Researcher: How does a nanobody grip a helical surface where oily side chains lie among charged ones? The target is a DUF86 domain-containing protein from the Asgard group.

Target sequence: MSDSELKSRVLFLQEALRKLGEIALAKKEDFLAKYTLRDSALRNFQVVIECLTDIGNYMLRRGKQKTPETRAEVFQLLCRAGHLPAELENDLVEMARFRNLHVHTYSAVNLSYMCETLQRRLTFLKKVAALITRVCSSRP

Starting nanobody: EVQLVESGGGLVQAGGSLRLFCAASGFTVSGAAIAWLRQAPGKRREWVALIFESGKTDYADSVKDRFTISRDNAKNTVSLQMNSLKPEDTAIYFCARIGKFGFDLWGQGTQVTVSS

A model of the two together, with the target as the first chain:
């Protein structure tokens, strides 16, 4: 991944977070009624997680860390190398292991779970994004 | 050790009631979101009831007005009161903790059998 490609990933990450911020302002009733809000939320969560994983792989490669075998190992290695706070490791592993964001989206009841957790997930993702982009912009 | 342990399952006649308990250790239920799920033989595990950190609750349509989820912070437990039980409620019932991106802790399950 080139520096230009890295900057593109950061921009995609920031745009996806911005869209999730707008969706997080929606009322529960609108979220339940409008599949476009739900589909957009799911898509943008996937974009964020993919971008964070790609940036994480870039950071490990630059630091000459061993090659991770899984998405979760990317974040484990980042924490253990001191690039991300150790206290976030369990949450980052949980994030990385969530491969199917729509497993619980097809029933009306799962939409309440998704609505309730949306802001919690967004707050966490914004924190990780801020940390990872700061480390990427630091000179060696 | 961090774990969830279900209890209170058993055999009950249709129209009867049972109360299930989910005991937490290694963390406090007051700061967690907890769900009850169930799995009938040959079927996918399905969501039953949720209680969030705020105390807000939600239920699957099939159990609404019959089941009540509640939290006892002093005993560090979450319970599921099941009234007006039907044979289709027969399943293994699991409690699970809701993490940021899905269920991050599961109990072993407790069997509920409703006879006609």
């Amino acid at each position: 991944m080139s520096d230009s490609e890295l900057k593109s990933r950061v921009l995609f990450l920031q745009e996806a977070l911005r869209k999730l911020g707008e969706i997080a302002l929606a009322k529960k009733e609108d979220f339940l009624a409008k599949y476009t809000l739900r589909d957009s939320a799911l898509r943008n969560f996937q974009v964020v997680i993919e971008c964070l994983t790609d940036i994480g792989n870039y950071m490990l490669r630059r630091g000459k860390q061993k090659t991770p075998e899984t998405r979760a190992e990317v974040f484990q290695l980042l924490c253990r190398a001191g690039h991300l706070p150790a206290e976030l490791e369990n949450d980052l592993v949980e994030m990385a292991r969530f491969r199917n964001l729509h497993v619980h989206t097809y029933s009306a009841v799962n939409l309440s779970y998704m609505c309730e957790t949306l802001q919690r997930r967004l707050t966490f993702l914004k924190k990780v994004a801020a940390l990872i982009t700061r480390v990427c912009s630091s000179r060696p | 050790e961090v774990q969830l342990v279900e209890s209170g399952g058993g055999l009950v006649q249709a129209g009867g009631s049972l109360r299930l308990f989910c005991a937490a250790s290694g963390f406090t239920v007051s700061g967690a979101a907890i769900a009850w799920l169930r799995q009938a033989p040959g079927k996918r595990r399905e969501w039953v009831a949720l209680i969030f950190e705020s105390g807000k609750t939600d239920y699957a349509d099939s159990v609404k007005d019959r089941f009540t989820i509640s939290r006892d912070n002093a005993k560090n437990t979450v319970s599921l009161q099941m009234n007006s039980l039907k044979p289709e409620d027969t399943a293994i019932y699991f409690c699970a903790r809701i993490g940021k991106f899905g269920f991050d802790l599961w109990g072993q399950g407790t069997q509920v059998t409703v006879s006609s």

Modeller: It has to cover nonpolar patches while satisfying nearby polar groups. Every structure and binding outcome here is computed, not measured. Numbering runs sequentially along each chain, without an antibody scheme. Swaps are always in the binder, and the reference is the best design so far.

Researcher: Take Phe52Met+Ile98Gln+Lys100Leu+Gly102Thr. On the target, Phe52 touches Glu116, Ile98 and Gly102 contact Tyr113, and Lys100 salt-bridges Asp91. Weaker or stronger?

Modeller: Stronger, by prediction, so this becomes the reference. The pose shifts. Leu100 lies against target Arg120, Arg121 and Phe124, while Thr102 hydrogen-bonds target Glu94 and touches target Phe98. Met52 adds target Tyr113, which Gln98 also contacts. No single swap can take the credit.

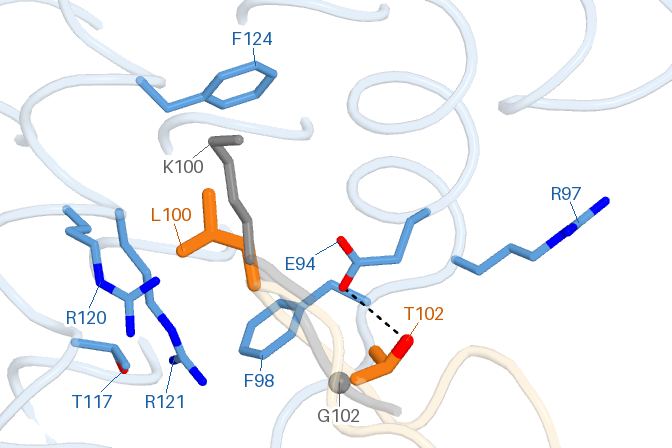
Lys100Leu+Gly102Thr near target Glu94, Phe98 and Arg121, with old side chains gray, new ones orange and target residues blue. In every panel, a dashed line is a polar contact in that particular model; the text follows the consensus of the predictions, so the two can differ.

Researcher: Binder Phe103 only grazes target Ala108. Would one anticipate Phe103Leu to bind less well than the reference?

Modeller: No, one would anticipate better binding, and the swap is kept. Leu103 makes no lasting target contact, so any benefit is probably indirect. Elsewhere, binder Asp58 regains a hydrogen bond to target Ser112.

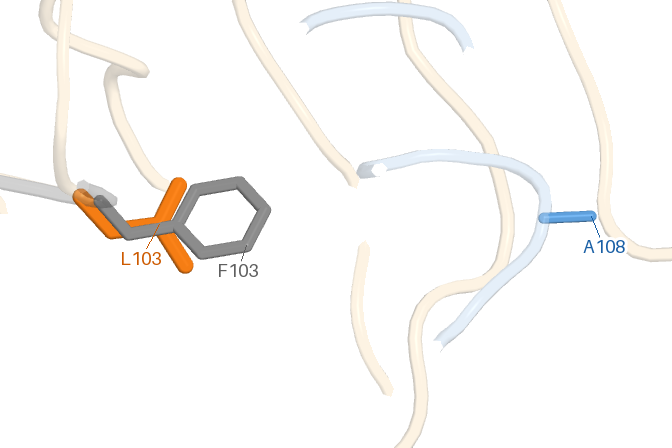
Phe103Leu beside target Ala108.

Researcher: Binder Leu50 rests on target Val109 and Tyr113. Rank Leu50Met against the reference.

Modeller: They look equivalent in the predictions, so the reference stays. Methionine covers the same residues, suggesting that either nonpolar chain suits this patch.

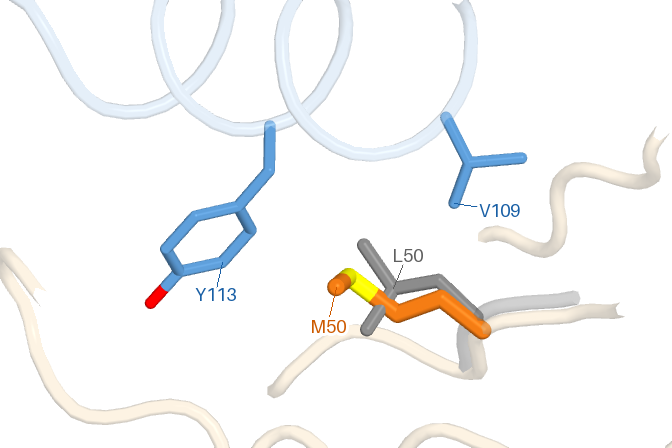
Leu50Met with target Val109 and Tyr113.

Researcher: Binder Leu100 lies against target Thr117, Arg120, Arg121 and Phe124. Would Leu100Gln help or hurt?

Modeller: It is predicted to hurt. Backbone hydrogen bonds to target Glu94 and Arg121 survive, but only the packing against Phe124 remains. Arginine has a hydrocarbon stalk, which leucine probably covers better than an amide does.

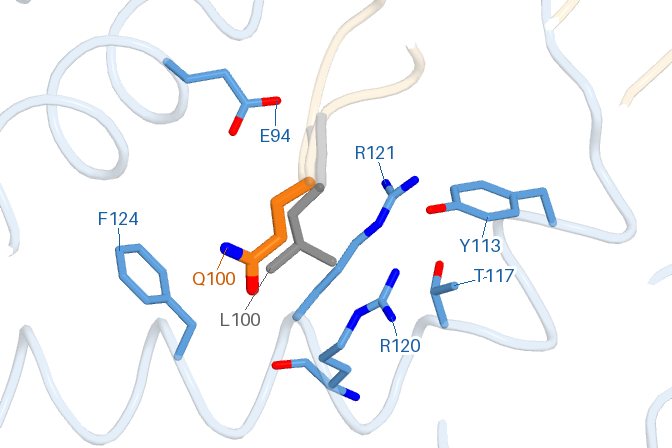
Leu100Gln among target Thr117, Arg120, Arg121 and Phe124.

Researcher: Binder Gln98 leans on target Tyr113. Does Gln98Leu bind less or more avidly?

Modeller: Less avidly, as modelled. Leucine still touches that ring, and binder Lys56 loses its packing against target Glu116. The contacts offer no clear explanation.

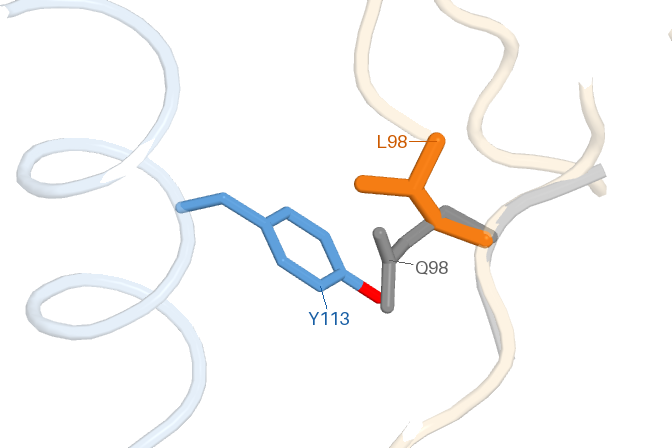
Gln98Leu beside target Tyr113.

Researcher: Binder Phe101 sits among target Glu94, Met95, Phe98, Arg121, Phe124 and Leu125. Weaker or stronger with Phe101Leu?

Modeller: Much weaker in the prediction, with no dependable placement of the binder. This largely hydrophobic pocket probably needs the broad aromatic ring, which leucine cannot match.

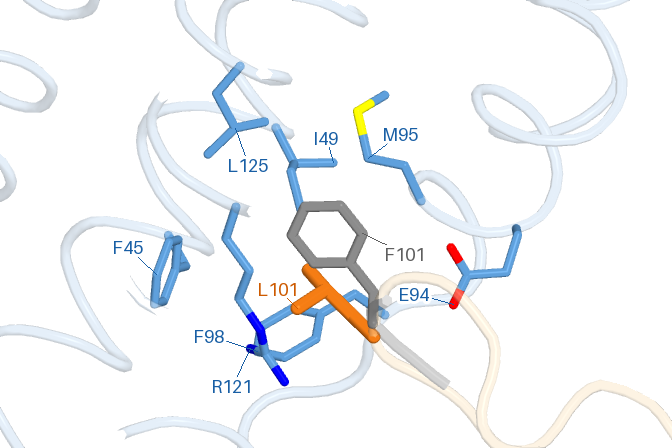
Phe101Leu laid onto the reference pose, near target Met95, Phe98 and Leu125.

Researcher: Consider Glu53Ile+Lys56Trp+Gln98Val+Gly99Met. Glu53 and Lys56 salt-bridge target Arg120 and Glu116 respectively, Gln98 touches target Tyr113, and Gly99 brushes target Glu94 and Tyr113. Would one anticipate poorer binding?

Modeller: Yes, far poorer binding is anticipated, and no reliable pose emerges. Removing both charge pairs could be responsible, as could crowding at the former glycine.

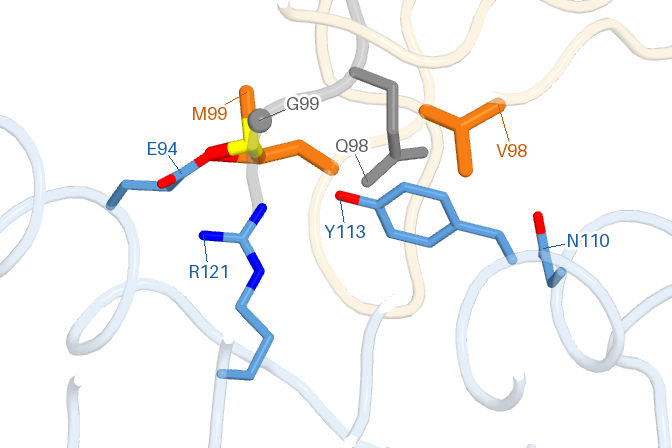
Gly99Met+Gln98Val near target Glu94, Tyr113 and Arg121.

Researcher: Rank Leu50Met+Asp58Glu against the reference, where Leu50 covers target Val109 and Tyr113, and Asp58 hydrogen-bonds target Ser112.

Modeller: The variant is predicted to be far stronger and becomes the reference. Glu58 keeps the hydrogen bond and adds packing against target Val109 and Ser112. Since Leu50Met alone was neutral, glutamate's extra reach probably explains the gain, though the swaps may cooperate.

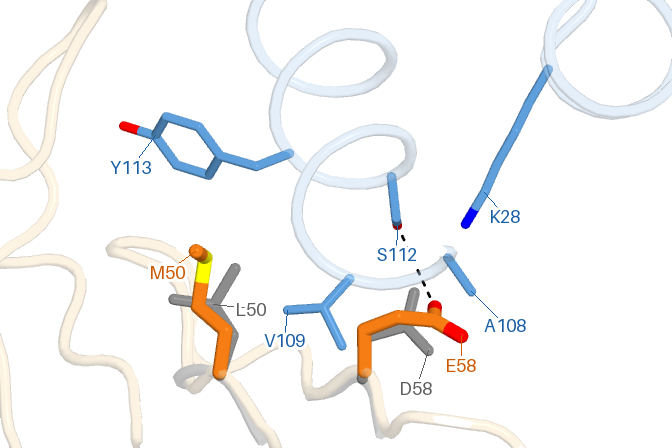
Asp58Glu+Leu50Met near target Val109, Ser112 and Tyr113.

Researcher: Binder Asp104 touches target Glu94, two negative charges side by side. Would Asp104His help or hurt?

Modeller: It is expected to hurt badly. Histidine still touches Glu94, but the pose shifts, and binder Met50 and Met52 lose target Val109 and Ser112 respectively. That rearrangement may outweigh any relief of repulsion.

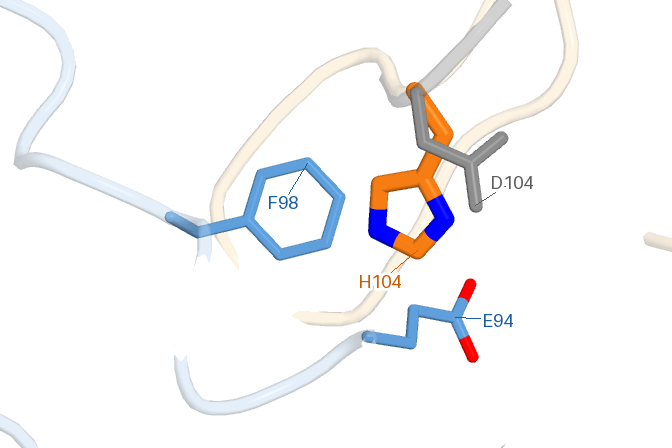
Asp104His near target Glu94 and Phe98, with the old binder laid onto the new pose.

Researcher: Take Met50Leu+Gln98Leu+Leu100Phe+Thr102Gly. On the target, Met50 and Gln98 touch Tyr113, Leu100 covers Arg120 and Arg121, and Thr102 hydrogen-bonds Glu94. Less or more avid?

Modeller: Far less avid, by prediction, with no trustworthy pose. Gln98Leu was already unfavorable alone, and glycine lacks threonine's hydroxyl, but the blame cannot be apportioned.

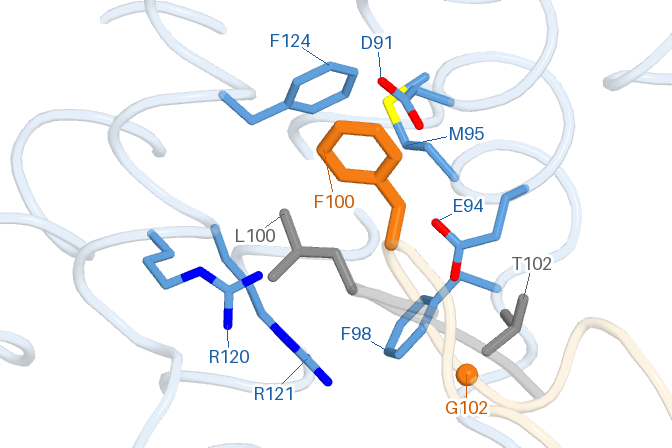
Leu100Phe+Thr102Gly laid onto the reference pose, near target Glu94, Phe98 and Arg121.

Researcher: Gln98Asn shortens the amide side chain resting on target Tyr113. Weaker or stronger?

Modeller: Much weaker, as computed. Asn98 still touches Tyr113, but binder Glu53 loses its hydrogen bond and packing there. With leucine also faring poorly, glutamine's length and polarity may together support the neighboring contacts.

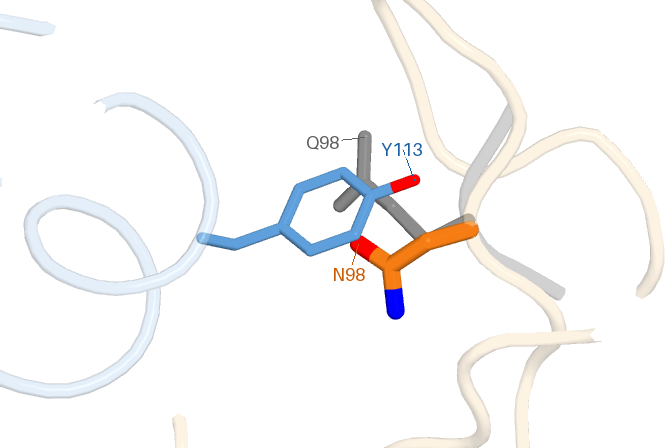
Gln98Asn beside target Tyr113.

Researcher: Consider Glu53Phe+Tyr59Glu+Gln98Leu+Phe101Leu. On the target, Glu53 pairs with Arg120, Tyr59 skims Ala108 and Val109, Gln98 touches Tyr113, and Phe101 fills the pocket. Would one anticipate weaker binding?

Modeller: Yes, much weaker binding is anticipated, without a credible pose. Phe101Leu did that alone in an earlier reference, so this says little about the swaps at 53 and 59.

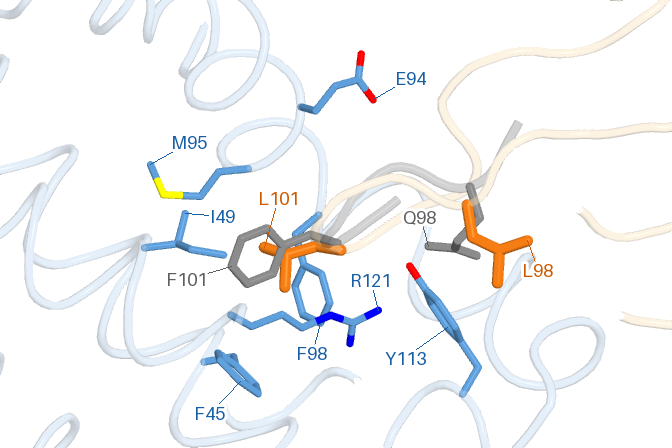
Phe101Leu+Gln98Leu near target Phe45, Met95, Phe98 and Tyr113.

Researcher: Rank Gln98Tyr+Gly99Ala+Leu100Tyr+Phe101Ser against the reference. This CDR3 stretch runs from target Tyr113, past Arg120 and Arg121, into the pocket.

Modeller: The reference is predicted to bind far more strongly, and the variant finds no convincing pose. Small, polar serine would probably leave the pocket unfilled, although the other swaps may contribute.

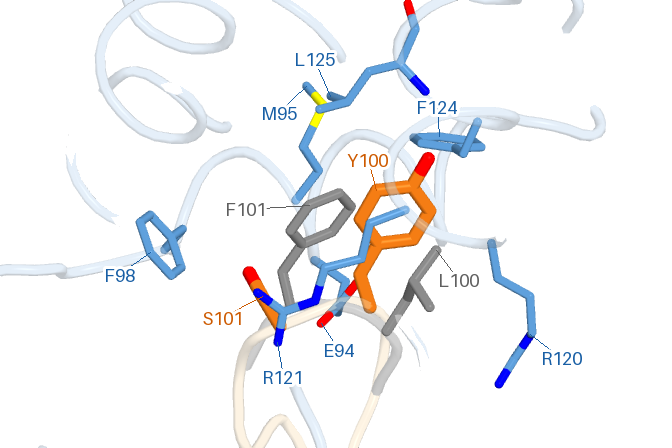
Leu100Tyr+Phe101Ser laid onto the reference pose, near target Met95, Arg121 and Phe124.

Researcher: Binder Leu100 now covers target Thr117, Arg120 and Arg121. Would Leu100Asn help or hurt?

Modeller: It should hurt greatly, according to the predictions. Asparagine keeps the backbone hydrogen bonds and adds a bond to target Arg120, but loses the packing. As with glutamine, nonpolar coverage seems worth more than an amide.

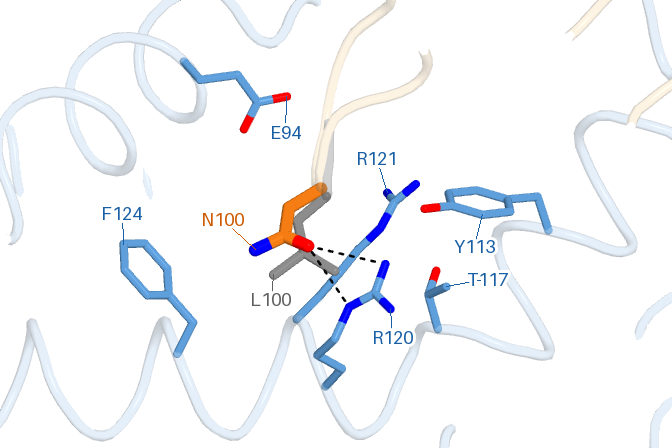
Leu100Asn among target Thr117, Arg120 and Arg121.

Researcher: Take Ala33Tyr+Met50Phe+Thr102Tyr+Asp104Asn. Ala33 and Met50 touch target Tyr113, Thr102 hydrogen-bonds target Glu94, and Asp104 sits against that same glutamate. Less or more avid?

Modeller: Far less avid, as modelled. Tyr33 hydrogen-bonds target Glu116 and Arg120, and Asn104 bonds to target Glu94. However, the pose shifts, Thr102's side-chain bonding disappears, and binder Glu53 leaves target Tyr113. The added rings may be too bulky, but no swap is isolated.

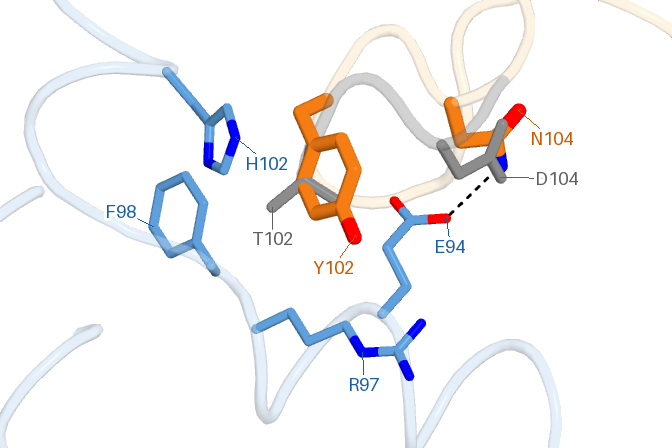
Thr102Tyr+Asp104Asn near target Glu94, Arg97, Phe98 and His102.

Researcher: Which design comes out best overall?

Modeller: The one carrying Leu50Met+Phe52Met+Asp58Glu+Ile98Gln+Lys100Leu+Gly102Thr+Phe103Leu. It is predicted to bind far better than the start, with a confidently modelled interface.

Final sequence: EVQLVESGGGLVQAGGSLRLFCAASGFTVSGAAIAWLRQAPGKRREWVAMIMESGKTEYADSVKDRFTISRDNAKNTVSLQMNSLKPEDTAIYFCARQGLFTLDLWGQGTQVTVSS

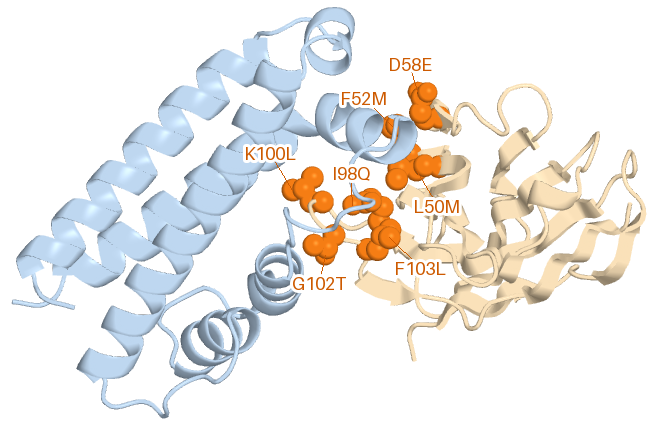
The whole final complex, with the target pale blue, the binder pale orange and side chains that differ from the start as orange spheres.

Researcher: What does this target want from a binder?

Modeller: The predictions favor phenylalanine at binder 101, filling the pocket of target Phe45, Met95, Phe98, Phe124 and Leu125. Beside it, they favor leucine at 100 over the arginine stalks and glutamine at 98 against target Tyr113. Thr102 supplies hydrogen bonds to target Glu94, though its contribution is never isolated, and leucine beats phenylalanine at 103.

In CDR2, they favor glutamate at 58 reaching target Val109 and Ser112, alongside methionine at 50. The best design also keeps Trp47 on target Val109, Met52 on target Tyr113, and the salt bridges from Glu53 and Lys56 to target Arg120 and Glu116.

They argue against shrinking the ring at 101, placing amides at 100, putting leucine or asparagine at 98, and replacing Asp104 with histidine merely to remove a like-charge pair.